# Designing an antibody Fv against the flagellar secretion chaperone FliS

Target, bacterial FliS: MVNAAYAVNAYTQTKVTTAYNPVDLIIMLYDGATDFLEKAATAIKMKEVVVKIKYIDKTMAIIEELLKALNFEVGGEIALNLQNLYLHMMRELVLANAKNDINKINHVISLLRNLREAWVQIRNQV

Starting Fv, numbered sequentially along each chain: VH: QVQLQQPGSELVRPGASVKLSCKASGYIFGVEPIHWVKQRPGQGLEWIGNILQILIHTNYNEKFKRKATLTVDTSSNTAYMELSSLTSEDSAVYFCTVLEEGYWGQGTSVTVSS VL: DVVMTQTPLSLPVSLGDQASISCRSSQSILDSDDNNSFHWYLQKPGQSPKLLIYKVSNRASGVPDRFSGSGSGTDFTLKISRVEAEDLGVYFCSQRLGSLTTFGGGTKLEIK

Structure prediction before any mutation:
């Protein structure tokens, strides 16, 4: 079982130490994931295998926490949509890692950026 | 790669409603908003609103909040715009578009008979 | 609401001329979280609009390098260095600030 206790604590501390907004935490996770994937893409170009794996694994951990945080009772169709997208991202990253495929990394980055923008618009309306 | 299919025309009576469809192919996961745009004959483009399928989130031009209702059917990858209480001012071509990516439907010509 | 004022309304040209089209917003759109959400479209008669320039200055795929976009804050310009027949039509600017999008009124590029 992934040890969610540390990740949950990081969320709790972030909520206490920043002007809390759940949407802001989601945006920060997407930004962290995007940053890690940019580093993984660079590592592929530089043929630094250990660095590539490190940053893909960090991204996978973020996506796993986003998956675990989904509330299907309240979120309904939205939670299902997000689950399908996150599972797709994870499959693409597994393939990107195995094949050193920068195009698949950039695809996941584009999905994260689009989804980030959507959450920004929702944040501005609440 | 994204293709947006719209019916060519609709003829409707004043006071009625019409529901316009925009079927998307190559538009997976619904992470880009689908926008709706009005163009009257010989006129410019007027933004109606958008819908983001993945979060089922809508934004409206204030002018159209009481005129247009945007929905999506995730299972068929189809966006809808319902126009209510039709008048001759609603006679126009209506485009759906993934605006900032530059994918446009061919538009549906709505004619409200006077 | 952000108002996009596009000038000129009509721009008659001879083939080979340089053309310049302007859009002005009623408030700054480059100081927001939306960073450069300003785009240019071309609509030819009987067709849907097509994206020409995205994020102020980036040419869309297949757009010739005679098209260039520039601007910041409230003032944006599309330039065509040598007008060709295929460039004729109506040009629209668009902007997004937050969740709302607006279009300029359009500029018709036509032969003298």

Nothing here was measured: the structures and the effects on binding all come from a prediction model.

## CDR-H1, CDR-H2 and CDR-L3

Round 1 tried H:V31T (H: marks the binder's heavy chain, L: its light chain, and unprefixed residues belong to FliS). In CDR-H1, H:Val31 lay against Leu85, Leu111 and Asn114. Predicted affinity was essentially unchanged, so the starting Fv remained the parent sequence. Threonine, close to valine in shape, kept the leucine contacts and hydrogen-bonded to Asn114, apparently an even trade.

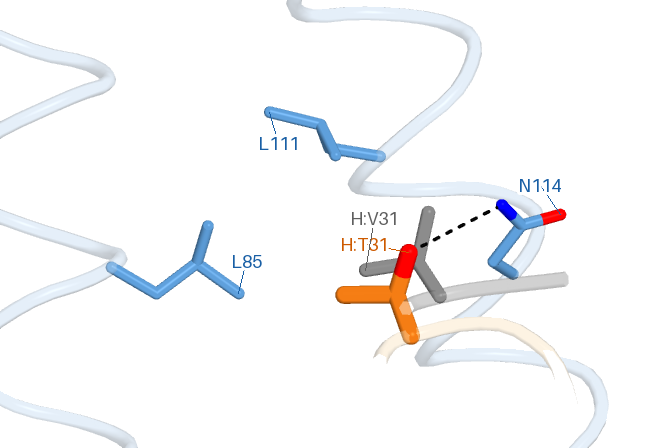
H:V31T beside Leu85, Leu111 and Asn114, with the old side chain gray, the new one orange and target residues blue. The close-ups each come from a single predicted structure, whose polar contacts are dashed; a bond that most other predictions lack is treated as absent in the text.

Round 2 combined H:F29L and H:L55H. H:Phe29 rested on Asn84, Leu85 and His88, while H:Leu55 in CDR-H2 sat among Leu82, Leu115, Ala118, Trp119 and Ile122. The pair came out far behind in the prediction and was dropped. The model could not place the variant reliably. Polar histidine probably suits that hydrophobic patch poorly, though the smaller side chain at H:29 may also have mattered.

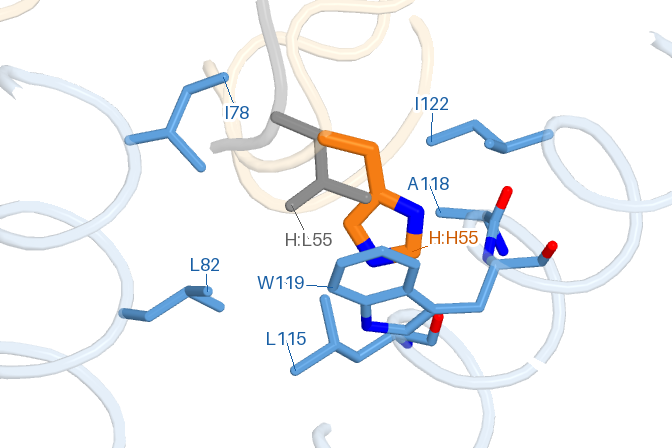
H:L55H overlaid on the parent's pose, near Leu82, Leu115 and Trp119.

Round 3 paired H:H57L with L:S99Q. H:His57 touched Ile122 and hydrogen-bonded to Gln125, and L:Ser99 in CDR-L3 grazed Gln121 and Gln125. Predicted binding held level, and the parent sequence stayed. H:Leu57 met Val2, Gln121 and Ile122, and L:Gln99 leaned on Gln121. That packing may have been offset by lost hydrogen bonds from H:57 and H:Asn59 to Gln125, and by H:Glu32 no longer packing against Asn114.

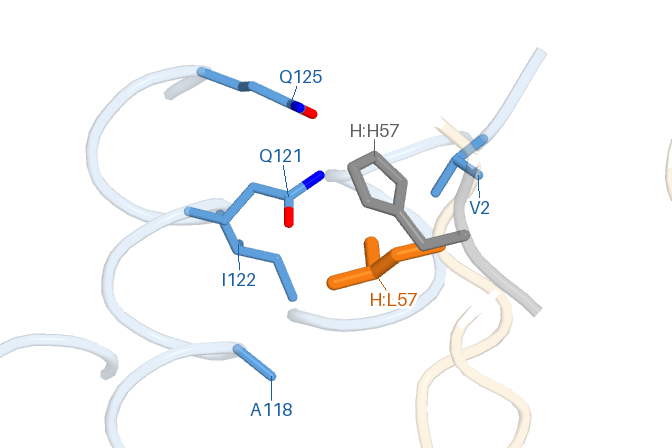
H:H57L with Val2, Gln121, Ile122 and Gln125.

In round 4, the swaps were L:G98S and L:S99G. Both old residues brushed Gln121, and the serine also skimmed Gln125. The result was a large predicted loss, and neither was kept. No dependable binding arrangement emerged. Such faint contacts hardly explain this, but moving a glycine may have reshaped the loop.

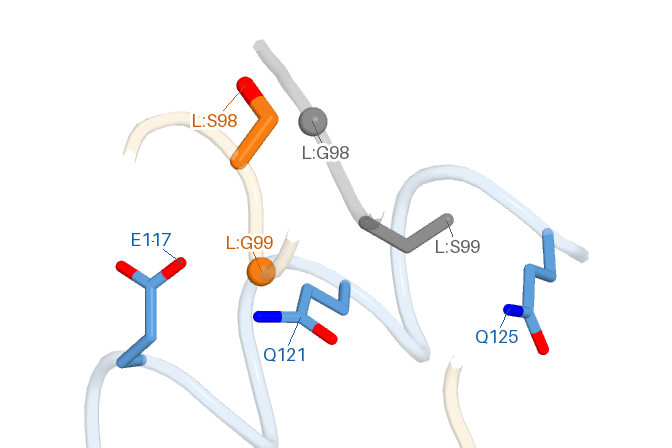
L:G98S and L:S99G near Glu117, Gln121 and Gln125.

## Around Asn114 and the neighboring leucines

Round 5 introduced H:E100K in CDR-H3, where the glutamate had no persistent contact with FliS. This swap was predicted to strengthen binding and entered the parent sequence. The lysine hydrogen-bonded to Asn114. Replacing a negative charge with a positive one near Glu117 probably helped too.

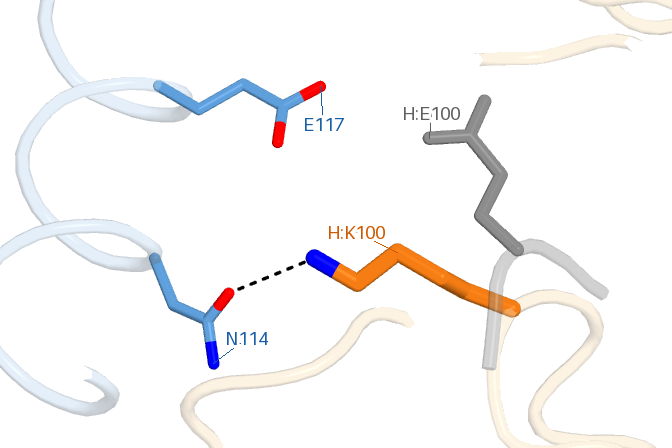
H:E100K with Asn114 and Glu117.

Round 6 returned to H:V31T, with the valine still against Leu85, Leu111 and Asn114. This time it came out ahead in the prediction and was carried forward. H:Thr31 touched just the leucines, and H:Leu55 lost its contact with Ala118, so the contacts do not explain the gain. Only H:Lys100 distinguished this from round 1, suggesting that a swap's value can depend on its neighbors.

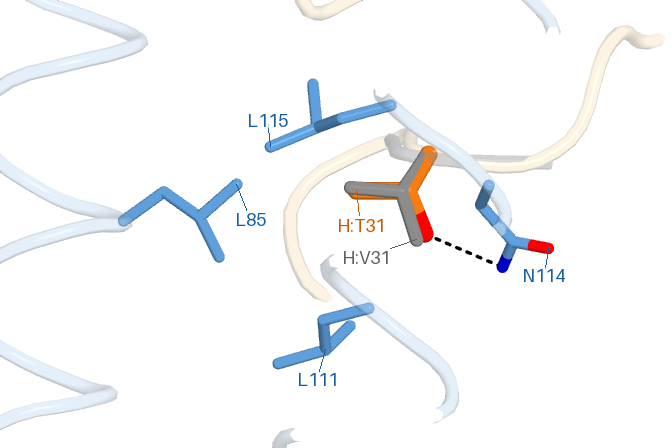
H:V31T among Leu85, Leu111, Asn114 and Leu115.

Round 7 tested H:L55K alone, replacing a leucine that nestled against Leu82 and Trp119. Predicted affinity was much lower, and the leucine stayed. The complex could not be modelled with confidence. Burying a charge among nonpolar side chains is costly, which likely accounts for the result.

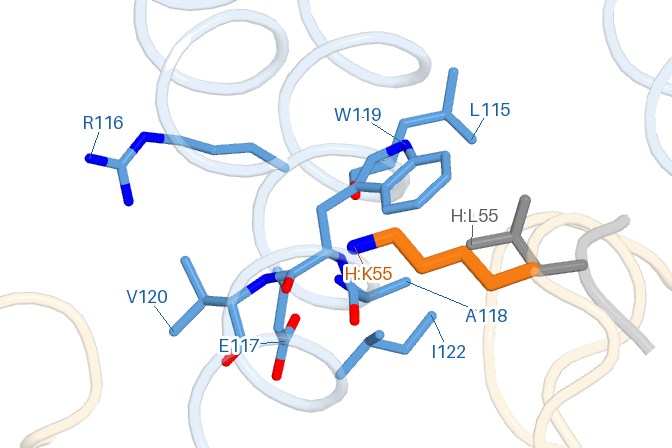
H:L55K overlaid on the parent's pose, near Leu115, Ala118, Trp119 and Ile122.

Round 8 made H:T31Y and H:E32N together. The threonine contacted Leu85 and Leu111, and the glutamate hydrogen-bonded to Asn114. The variant fell far behind in the prediction and was discarded. Its position on FliS was uncertain. Tyrosine may be too bulky for the space beside the leucines, but its effect cannot be separated from removing the glutamate.

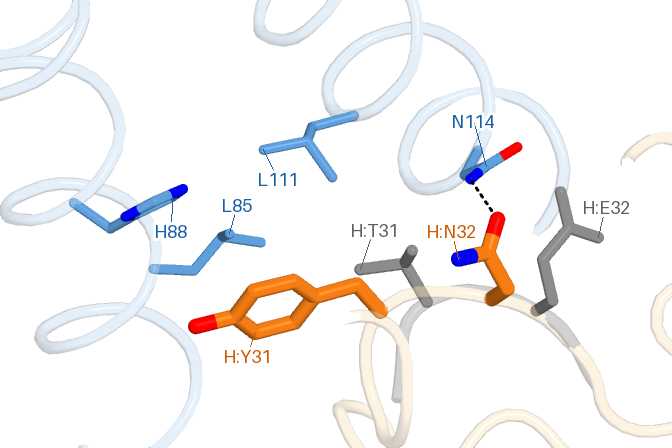
H:T31Y and H:E32N near Leu85, His88, Leu111 and Asn114.

Round 9 brought in H:T31I and H:H57I. H:Thr31 sat on Leu85 and Leu111, while H:His57 touched Ile122 and hydrogen-bonded to Gln125. Together the swaps were predicted to weaken binding greatly, so the parent sequence stood. H:Ile31 traded Leu85 for Asn114 and Leu115. H:Ile57 met Ala118 and Ile122 without bonding to Gln125, and H:Leu55 regained Ala118. Isoleucine may fit either site awkwardly despite the new packing.

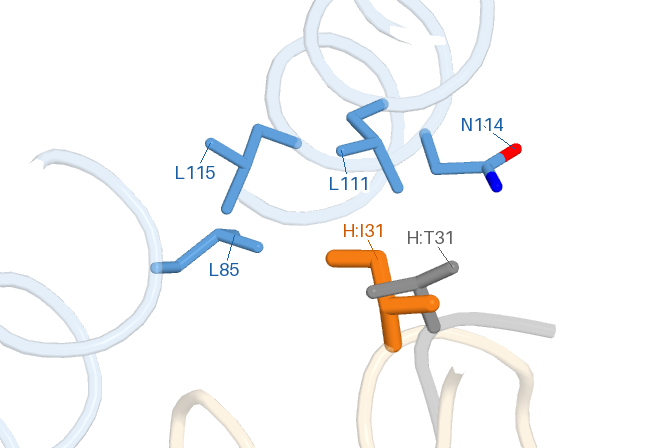
H:T31I with Leu85, Leu111, Asn114 and Leu115.

## CDR-H1, CDR-L1 and the Gln121–Gln125 patch

Round 10 joined H:F29I to L:D34L. The phenylalanine lay across Asn84, Leu85 and His88, whereas the CDR-L1 aspartate had no lasting target contact. A predicted loss followed, and both swaps were left out. Neither new residue held on to FliS, and the hydrogen bond from framework H:Thr74 to Glu77 disappeared. The H:Thr31 backbone bonded to Asn114 and H:Leu55 reached Leu115, but these additions apparently did not make up for the aromatic ring.

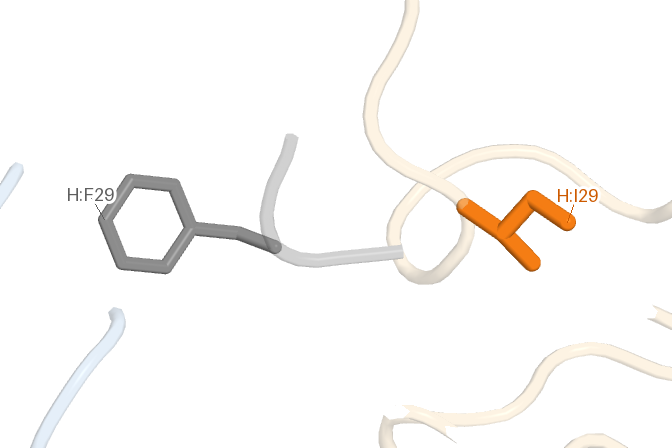
H:F29I with the parent overlaid on the variant's pose, and no target residue close enough to draw.

Round 11 changed CDR-H2 with H:I54T and H:H57F. H:Ile54 touched Asn81, Leu82, Leu85 and Leu115, its backbone hydrogen-bonding to Asn81. H:His57 still engaged Ile122 and Gln125. Predicted affinity was higher, and the variant became the parent sequence. H:Thr54 kept everything except the Leu85 contact, and H:Thr31 picked up Leu115. H:Phe57 gave up the hydrogen bond but spread across Asn3, Ala4, Gln121, Ile122 and Gln125. That broad ring contact is a plausible source of the gain, although neither swap was tested alone.

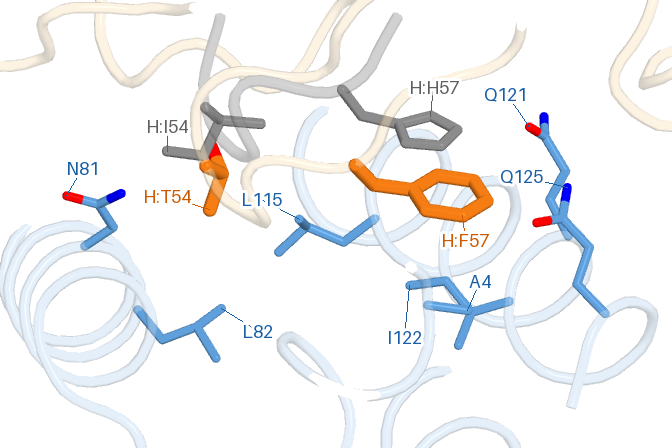
H:I54T and H:H57F with Ala4, Asn81, Leu82, Leu115, Gln121, Ile122 and Gln125.

## The Asn114–Ala118 stretch and the CDR-H1 edge

Round 12 applied H:E32D and H:K100E. Both old residues hydrogen-bonded to Asn114, and the glutamate also pressed against it. The prediction showed a large loss, and the parent sequence was retained. H:Asp32 preserved its hydrogen bond, but H:Glu100 made no stable contact. H:Phe29 also slipped off Leu85 and His88, and H:Thr74 lost its bond to Glu77. Undoing round 5 probably contributed by returning a negative charge near Glu117, though the shorter aspartate may share responsibility.

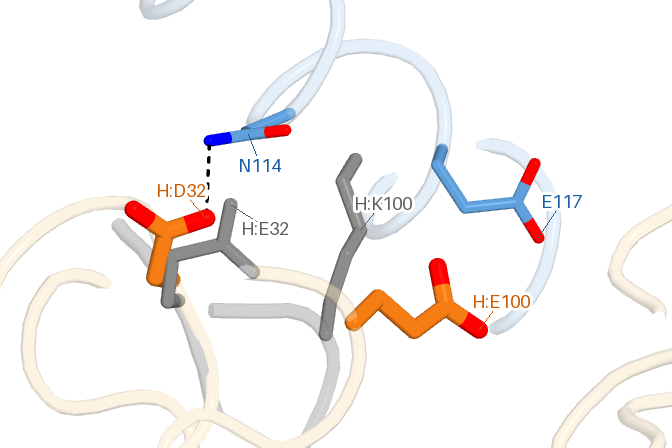
H:E32D and H:K100E beside Asn114 and Glu117.

Round 13 paired H:I28Y with H:L52V. H:Ile28 had no regular contact with FliS, and H:Leu52 only grazed Ala118. This was a predicted gain, and both swaps passed into the parent sequence. H:Val52 settled against Ala118, while H:Tyr28 remained off the target. H:Phe29 shifted from Leu85 toward His107 and Leu111, as the hydrogen bonds from H:Glu32 to Asn114 and from the H:Gln53 backbone to Asn81 vanished. A subtle reseating of the loops may have improved the packing enough to compensate.

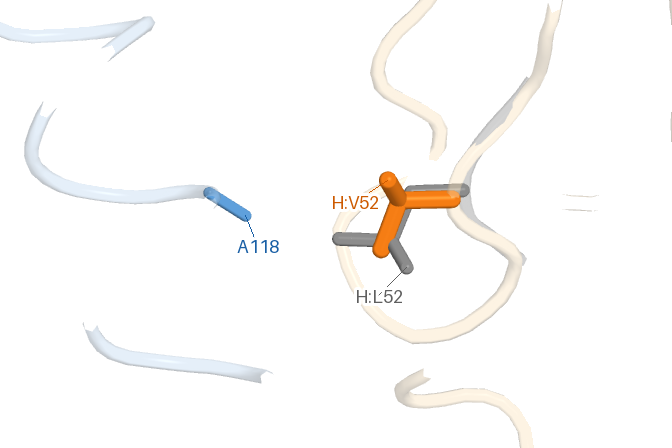
H:L52V next to Ala118.

## CDR-H2 and the polar rim

Round 14 tried H:L55Y and H:I56F. The leucine fitted against Leu82, Leu115 and Trp119, and the isoleucine against Glu77 and Ile78. The variant came out well behind in the prediction, by a large margin, and was set aside. The model found no convincing way to dock it. Adjacent aromatic rings may overfill a surface suited to smaller aliphatic side chains.

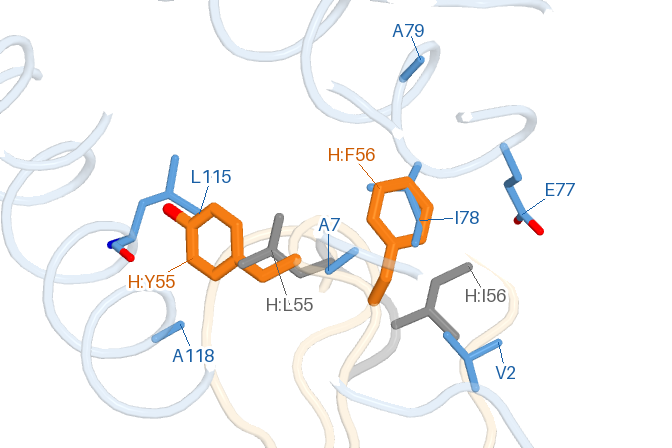
H:L55Y and H:I56F overlaid on the parent's pose, near Glu77, Ile78, Leu115 and Ala118.

Round 15 combined H:L55Y with H:F57M. H:Leu55 had the same partners, and H:Phe57 covered Ala4, Gln121, Ile122 and Gln125. Predicted affinity was again far lower, leaving the parent sequence unchanged. This complex was also too uncertain to interpret. Tyrosine at H:55 was common to both rounds and is the likelier cause, though it was never isolated.

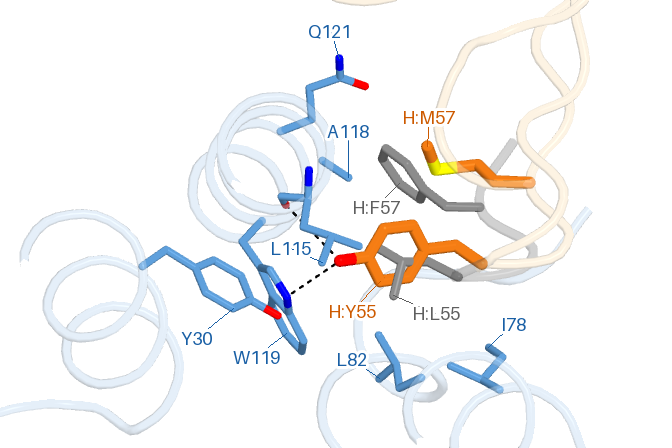
H:L55Y and H:F57M near Leu82, Leu115, Trp119 and Gln121.

Round 16 made H:E32H and H:N59T. H:Glu32 rested on Asn114, and H:Asn59 hydrogen-bonded to Gln121 and Gln125. The swaps were predicted to weaken binding sharply and were not adopted. H:His32 hydrogen-bonded to Asn114, but H:Thr59 scarcely reached the glutamines. H:Phe29 left His88, His107 and Leu111, while H:Tyr28 moved onto Leu85 and His88 and the H:Gln53 backbone bond to Asn81 returned. The lost glutamine bonds and displaced phenylalanine probably outweighed those additions.

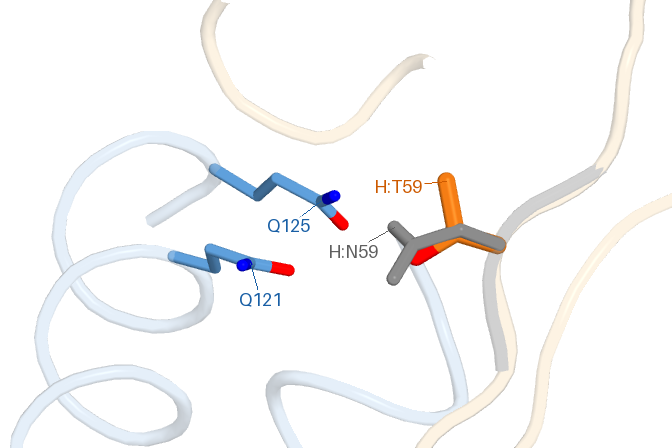
H:N59T with Gln121 and Gln125.

## The resulting interface

The best design came from round 13 and carried H:I28Y, H:V31T, H:L52V, H:I54T, H:H57F and H:E100K. Its interface was modelled confidently, and it came out far ahead of the starting Fv in the prediction.

Final Fv: VH: QVQLQQPGSELVRPGASVKLSCKASGYYFGTEPIHWVKQRPGQGLEWIGNIVQTLIFTNYNEKFKRKATLTVDTSSNTAYMELSSLTSEDSAVYFCTVLKEGYWGQGTSVTVSS VL: DVVMTQTPLSLPVSLGDQASISCRSSQSILDSDDNNSFHWYLQKPGQSPKLLIYKVSNRASGVPDRFSGSGSGTDFTLKISRVEAEDLGVYFCSQRLGSLTTFGGGTKLEIK

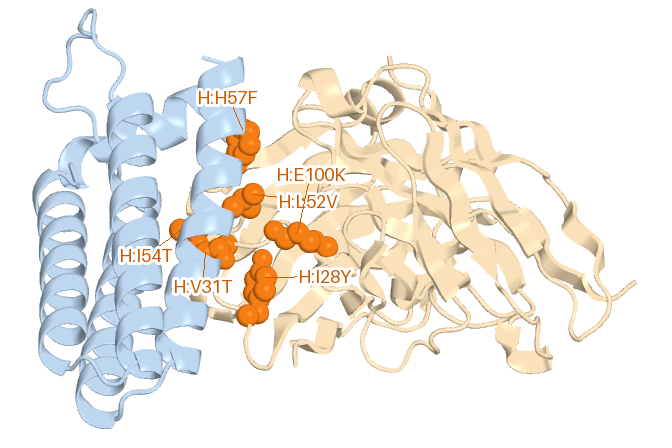
The final complex, with FliS pale blue, the Fv pale orange and side chains that differ from the start as orange spheres.

## What FliS wants from a binder

The predictions favor a hydrophobic center on the FliS helices, with H:Leu55 against Leu82, Leu115 and Trp119, and H:Ile56 beside Ile78. Compact side chains suit the surrounding positions: H:Thr31 by Leu85 and Leu111, H:Val52 on Ala118, and H:Thr54 with its backbone bonded to Asn81. Aromatic rings fit the flanks, with H:Phe29 on His88, His107 and Leu111, and H:Phe57 across Ala4, Gln121 and Ile122.

At the polar rim, the predictions favor positive charge. In the final model H:Lys100 and L:Arg96 both formed salt bridges with Glu117, and the lysine also hydrogen-bonded to Asn114. The amide of H:Asn59 served Gln121 and Gln125.

The clearest things to avoid are lysine at H:55 and glutamate at H:100. Paired swaps also argue, less directly, against rings at H:55, larger residues at H:31, removing the H:Phe29 ring, replacing H:Glu32 or H:Asn59, and moving the CDR-L3 glycine.